# Mutating a minibinder against bleomycin resistance protein

The target was the bleomycin resistance protein of Pseudomonadota.

Target sequence: MELSPAVPILRIFSVEKAREFYLDFLGFTLDWEHRFSEDLPLYMQITRSGLRLHLSEHYGDSTPGSAVFIPTEDIDALHQELSARQYRYARPGVETLDWGKELNLTDPFGNRLRFCQQIGDA

Starting binder sequence: QSMEETIEKAAKYAVRENLESVAQFLAFAYADQGGEEPMEDVKRRAVEGMRRLREEGVESPEAYLAWLREFFQ

Computed backbone of the complex, before any changes:
Amino acid sequence: MELSPAVPILRIFSVEKAREFYLDFLGFTLDWEHRFSEDLPLYMQITRSGLRLHLSEHYGDSTPGSAVFIPTEDIDALHQELSARQYRYARPGVETLDWGKELNLTDPFGNRLRFCQQIGDA
Amino acid sequence: QSMEETIEKAAKYAVRENLESVAQFLAFAYADQGGEEPMEDVKRRAVEGMRRLREEGVESPEAYLAWLREFFQ
Repeated sequence: MELSPAVPILRIFSVEKAREFYLDFLGFTLDWEHRFSEDLPLYMQITRSGLRLHLSEHYGDSTPGSAVFIPTEDIDALHQELSARQYRYARPGVETLDWGKELNLTDPFGNRLRFCQQIGDA
Repeated sequence: QSMEETIEKAAKYAVRENLESVAQFLAFAYADQGGEEPMEDVKRRAVEGMRRLREEGVESPEAYLAWLREFFQ
């Protein structure tokens, strides 16, 4: 029995701010969203390339402040793309570490996205 | 979305959610509304205050709301 890749579930506190960060800034596509009624929590799936995430307003679906490690082919290209978008929150920087280059982002809710081009991916 | 709406949501979350995440939410909104204090300083001070209330056993969203209103004034 084979398993498919995991889909991280991230806790969000505002759908509007999540759309701004993930869709407008990071370039994810909204695949679908669901809520039982307009006053109830929203749950959504977003994708970019081979990365699929779920964002949830539901208490208990995830621990706020979760981290996601995202293997990335070209950190410098990603940094250039994000820098060009002039997002008004803190600009991302590239950090060189023993295991590769990283670009770390914290979303409006404290979730951490760790994009990493590992040593040997050159 | 106004800062008051953000504070109202945060007050409910501060009761049980991760306080660093709630403080990040507050700091982001503060910066988005044109606040001039660095986000990391806002976040740190907000965590300190909410953590103190939680350590004192405050479980009322209304108490966190009152504190947050003063914090952002």

All structures and all shifts in binding described here were computed, and none was checked by experiment.

## The loop between helices 1 and 2 and its flanks

The first step, Asn18→Pro, changed a binder loop residue that lay against the target's Pro64. By the model, the mutant was more likely to bind, and it became the incumbent, the design on which further mutations were made. Pro18 kept the same partner, so the gain may have come from proline stiffening the loop.

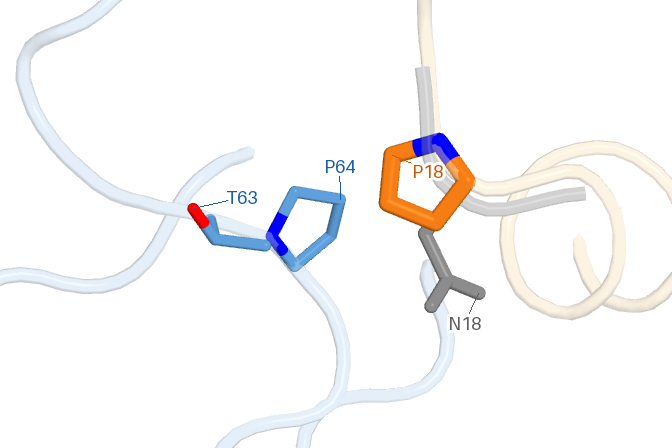
Asn18→Pro beside target Thr63 and Pro64, with the old side chain in gray, the new one in orange and target residues in blue. In every panel, a dashed line is a polar contact in that particular model; a bond that most other predictions lack is treated as absent in the text.

Arg16→Leu + Glu17→Asn came next. Arg16 had rested on target Tyr59, while Glu17 had formed a salt bridge with target Arg11 and touched Phe13 and Tyr59. The model judged the pair less likely to bind than the incumbent. The packing survived, but Asn17 offered Arg11 only a hydrogen bond. Loss of the charge pair was a plausible cause, though Leu16 may have contributed.

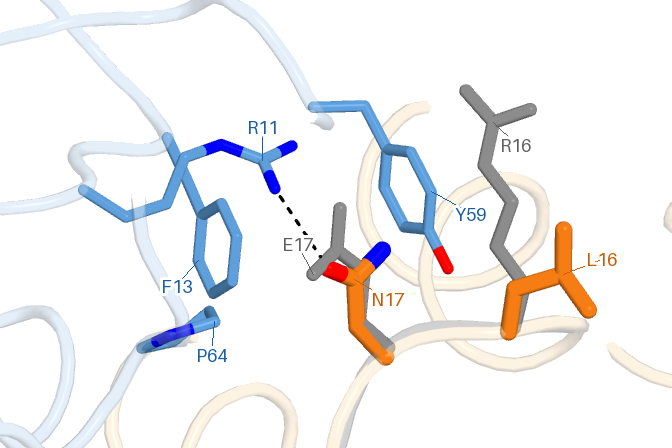
Arg16→Leu + Glu17→Asn with target Arg11, Phe13, Tyr59 and Pro64.

In helix 2, Phe25→Met + Ala31→Leu replaced a ring that met target Phe13, Ser14 and Phe109, and a methyl group that met target Tyr89. Predicted binding became less likely. Leu31 still reached Tyr89, but Met25 retained only Phe13 and a backbone hydrogen bond to target Pro108, and binder Ser21 parted from target Pro64. The thinner aromatic packing suggested an explanation, although neither mutation was tested alone.

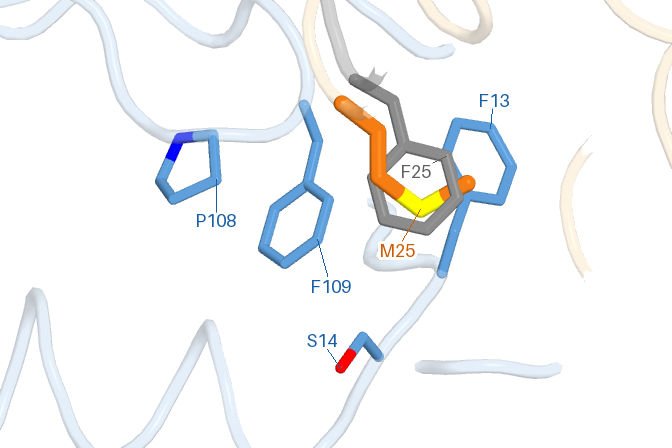
Phe25→Met with target Phe13, Ser14, Pro108 and Phe109.

Glu17→Asp shortened the loop's acidic side chain, the partner of target Arg11, by one methylene group. The modelled likelihood of binding was about the same, and the incumbent stayed. Asp17 preserved the salt bridge and the contacts with target Phe13 and Tyr59, suggesting that charge mattered more here than reach.

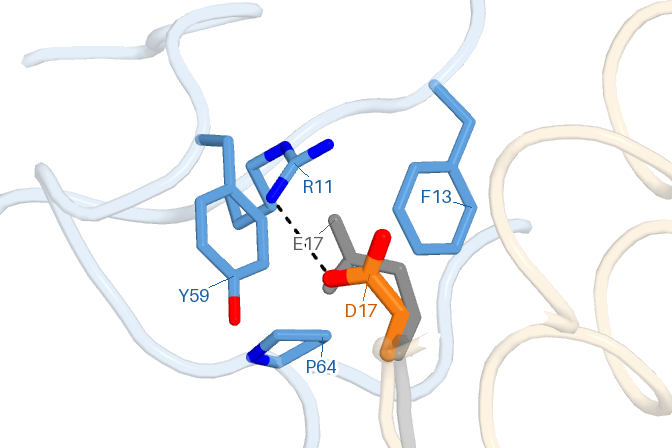
Glu17→Asp with target Arg11, Phe13, Tyr59 and Pro64.

Ser21→Ile + Phe28→Tyr altered two positions on helix 2. Ser21 had sat against target Phe13 and Pro64 and hydrogen-bonded to the backbone of Phe109; Phe28 had leaned on target Tyr87, Tyr89 and Pro108. This design was far less likely to bind, by the model. It could not be placed reliably on the target, leaving no contacts from which to apportion the loss.

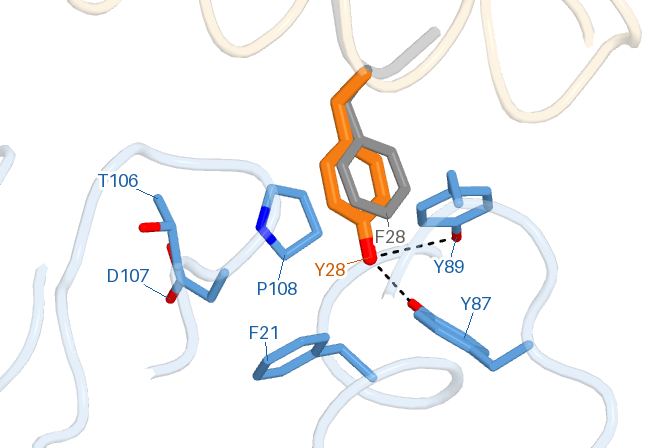
Phe28→Tyr among target residues including Tyr87, Tyr89 and Pro108.

Arg16→Val + Val22→Phe changed the helix 1 neighbor of target Tyr59 and a helix 2 residue that only grazed target Phe13. The model rated binding less likely. Val16 still met Tyr59, and Phe22 now pressed on Phe13. Binder Ser21, however, left Phe13 and moved its hydrogen bond from the backbone of target Phe109 to that of Pro64. Binder Gln24 lost its bond to the backbone of target Asp107, while binder Phe28 gained contact with target Lys17. The added ring may have nudged helix 2 out of position.

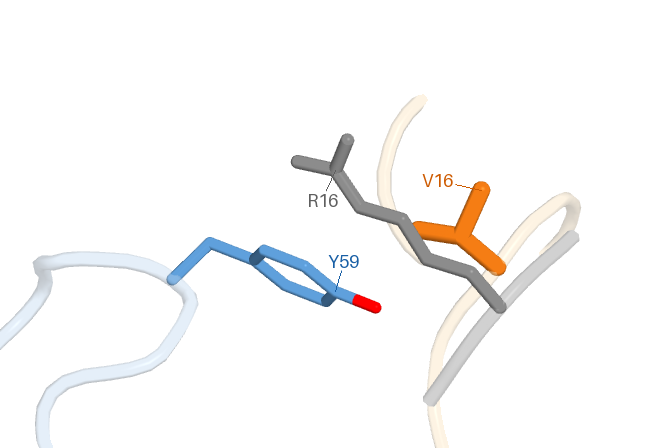
Arg16→Val beside target Tyr59.

Lys9→Glu + Ser21→Ala replaced two residues that hydrogen-bonded to the target backbone, Lys9 of helix 1 at Phe13 and Ser21 at Phe109. The result was less likely to bind in the prediction. Glu9 merely brushed target Phe13 and Ser14, and Ala21 kept serine's packing without its bond. Either missing bond, or the charge reversal, could have been responsible.

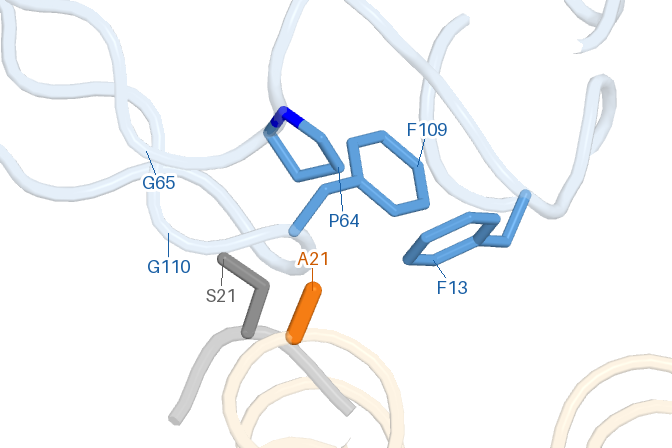
Ser21→Ala among target residues including Phe13, Pro64 and Phe109.

Arg16→Tyr exchanged the charged side chain lying on target Tyr59 for an aromatic one. By the model, binding was about as likely as before, so arginine was retained. Tyr16 also lay on Tyr59, and binder Pro18 picked up target Thr63. A positive charge was apparently dispensable here.

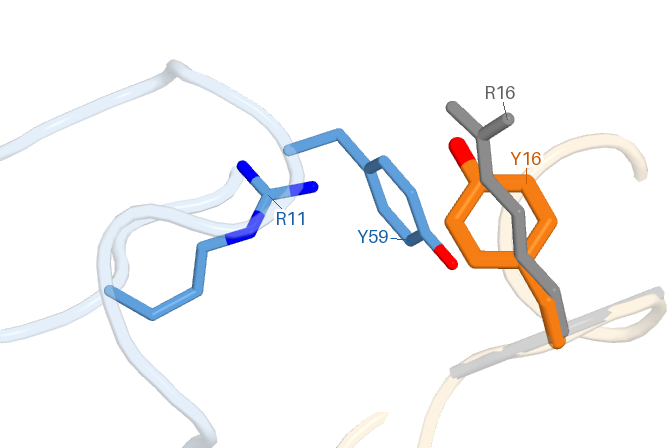
Arg16→Tyr with target Arg11 and Tyr59.

## Helix 2 and the loop beyond it

Ser21→Leu put a larger, nonpolar group in place of the serine next to target Phe13, Pro64 and Phe109. The model found this mutant far less likely to bind and gave it no dependable position on the target. The site probably lacked room for leucine.

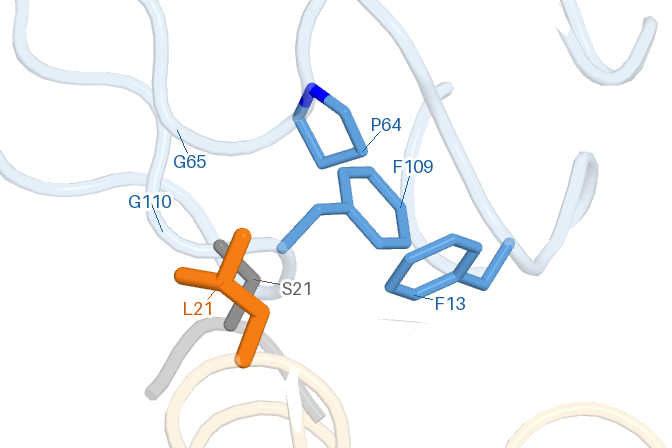
Ser21→Leu with target Phe13, Pro64, Gly65, Phe109 and Gly110.

Ser21→Val substituted a more compact, branched side chain for the same serine. Again the computed likelihood of binding fell steeply, and no trustworthy complex emerged. Valine, leucine and the earlier isoleucine pair all fared much worse than the incumbent, whereas the alanine pair lost less. That pattern pointed to crowding more than to the missing hydroxyl.

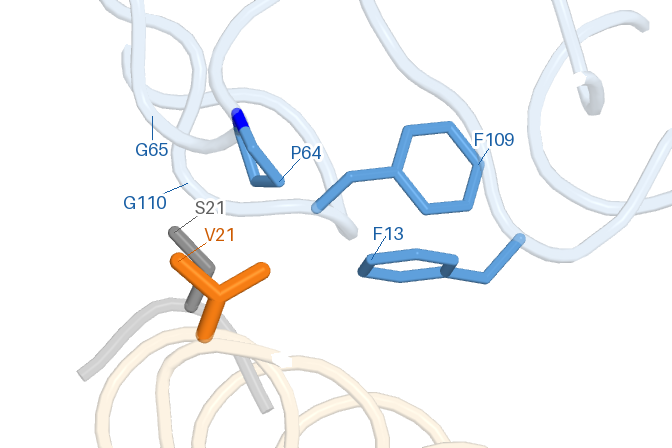
Ser21→Val with target Phe13, Pro64, Gly65, Phe109 and Gly110.

Gln24→Tyr + Phe28→Arg changed successive turns of helix 2. Gln24 had hydrogen-bonded to the backbone of target Asp107 and touched Pro108, Phe109 and Gly110; Phe28 had faced target Tyr87, Tyr89 and Pro108. The pair was more likely to bind, by the model, and joined Pro18 in the incumbent.

Tyr24 spread across target Thr106, Pro108, Phe109 and Gly110. Arg28 left the two tyrosines, kept Pro108 and hydrogen-bonded to the backbone of target Thr106 and Asp107. Binder Lys9 and Phe25 gained contacts with target Ser14 and Lys17, respectively, while binder Gln1, Ser21 and Phe25 lost hydrogen bonds. The mutations may have been complementary, with the ring covering the target's turn and arginine taking over the bonding to its backbone.

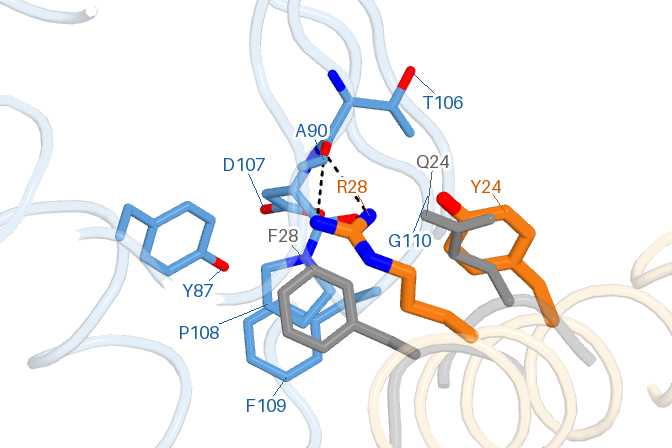
Gln24→Tyr + Phe28→Arg with target residues including Thr106, Asp107, Pro108, Phe109 and Gly110.

Asp32→Glu lengthened a helix 2 residue that lay against target Tyr89. The predicted chance of binding hardly moved, and the mutation was not kept. Glu32 held on to Tyr89 and added a salt bridge to target Lys17, and binder Arg28 also reached Tyr89. The new ion pair perhaps repaid little more than the cost of shedding water and ordering two flexible side chains.

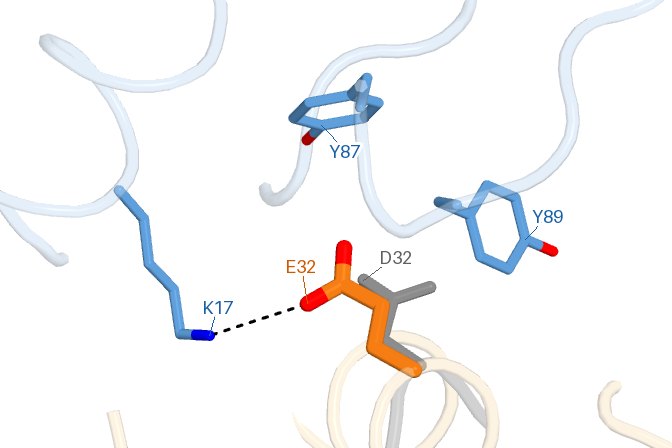
Asp32→Glu with target Lys17, Tyr87 and Tyr89.

Pro38→Asp changed a binder loop residue with no lasting contact with the target. The model saw essentially no difference in the likelihood of binding, and the incumbent stood. Asp38 found no partner either, as expected for a position away from the interface.

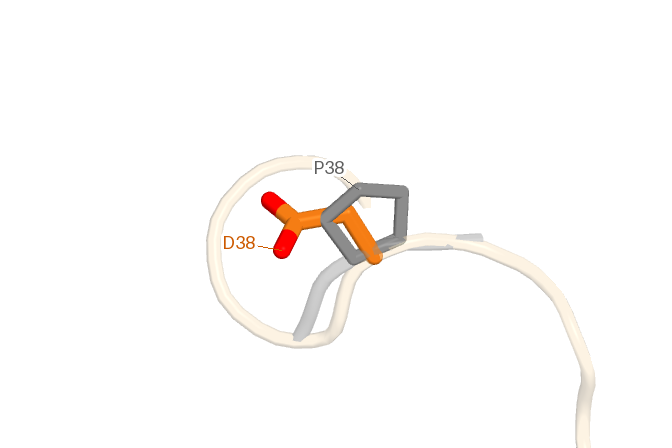
Pro38→Asp, with no target residue near enough to be drawn.

Phe25→Asp + Arg28→Lys replaced the ring lying on target Phe13, Ser14, Lys17 and Phe109, along with the arginine bonded to target Thr106 and Asp107. Binding became far less likely, by the model, and the arrangement of the complex was uncertain. Burying a carboxylate among aromatic rings was probably costly, and lysine may not have matched arginine's spread of hydrogen bond donors, but the step did not separate these effects.

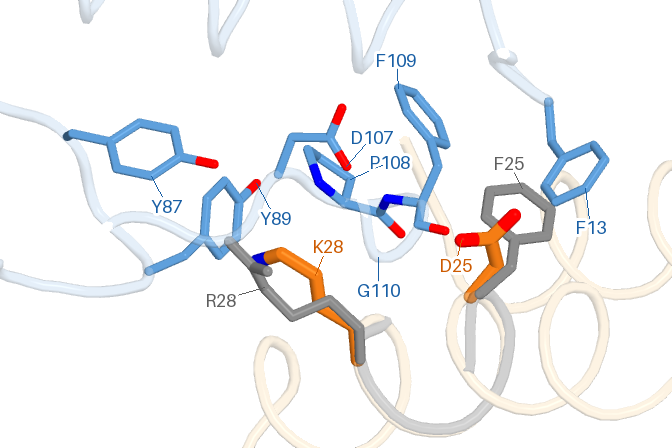
Phe25→Asp + Arg28→Lys, laid onto the earlier design's pose, with target residues including Phe13, Asp107, Pro108 and Phe109.

## The amino terminus, the helices and their connecting loop

Gln1→Tyr + Arg28→Leu changed the binder's first residue, which hydrogen-bonded to target Ser14 and touched Lys17, and the arginine that bridged the backbone of target Thr106 and Asp107. In the model this variant was much less likely to bind, and its contacts could not be assigned with confidence. Leucine's side chain had no way to supply arginine's hydrogen bonds, a likely reason, though Tyr1 could not be excluded.

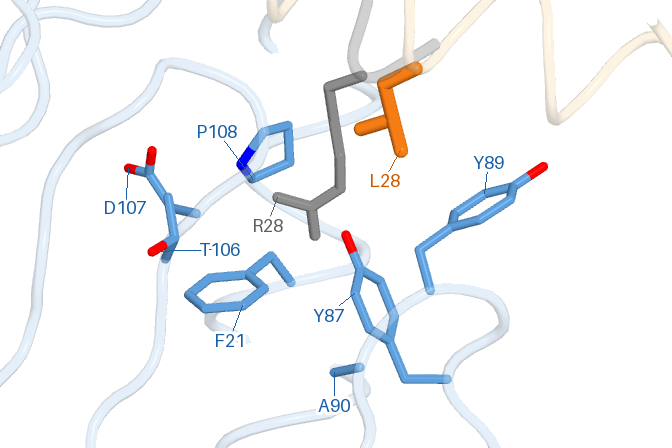
Arg28→Leu among target residues including Tyr89, Thr106, Asp107 and Pro108.

Val15→Leu + Glu17→Asp paired a mutation in helix 1, at a residue with no persistent target contact, with the shortening of the acid bridged to target Arg11. The design was more likely to bind, by the model, and became the incumbent. Leu15 likewise stayed off the target, and Asp17 kept the salt bridge and the packing against target Phe13 and Tyr59, so the contacts did not explain the gain. Because Glu17→Asp alone had been neutral in an earlier incumbent, Leu15 may have helped within the binder's own fold, alone or together with Asp17.

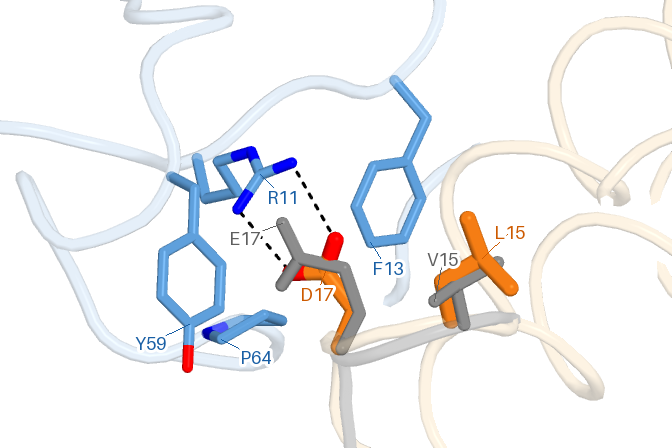
Val15→Leu + Glu17→Asp with target Arg11, Phe13, Tyr59 and Pro64.

## The interface as a whole

The best design carried Val15→Leu + Glu17→Asp + Asn18→Pro + Gln24→Tyr + Phe28→Arg. By the model it was far more likely to bind than the starting design, and its interface was predicted with confidence.

Final binder sequence: QSMEETIEKAAKYALRDPLESVAYFLARAYADQGGEEPMEDVKRRAVEGMRRLREEGVESPEAYLAWLREFFQ

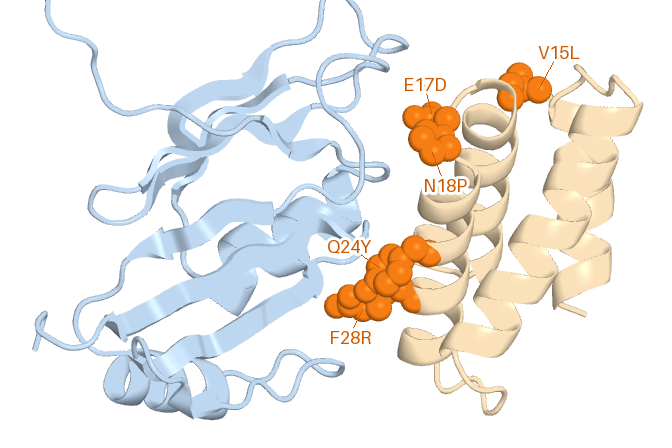
The final complex, with the target in pale blue, the binder in pale orange and the side chains that differ from the start as orange spheres.

The predictions favored a binder that surrounded target Phe13, using its own Tyr13, Asp17, Ser21 and Phe25, and covered the target's stretch from Thr106 to Gly110. In the binder's loop, they favored an acid at position 17 facing target Arg11 and proline at 18 against target Pro64, with leucine nearby at 15. On helix 2, they favored a small serine at 21, an aromatic ring at 25, and tyrosine at 24 together with arginine at 28. Several of these preferences rested only on paired mutations.

The binder tolerated tyrosine at 16, glutamate at 32 and aspartate at 38 without predicted benefit. The clearest thing to avoid was a bulky or branched side chain at 21. The model also disfavored combinations that neutralized position 17, enlarged 22, reversed the charge at 9, removed the ring at 25 or replaced the arginine at 28.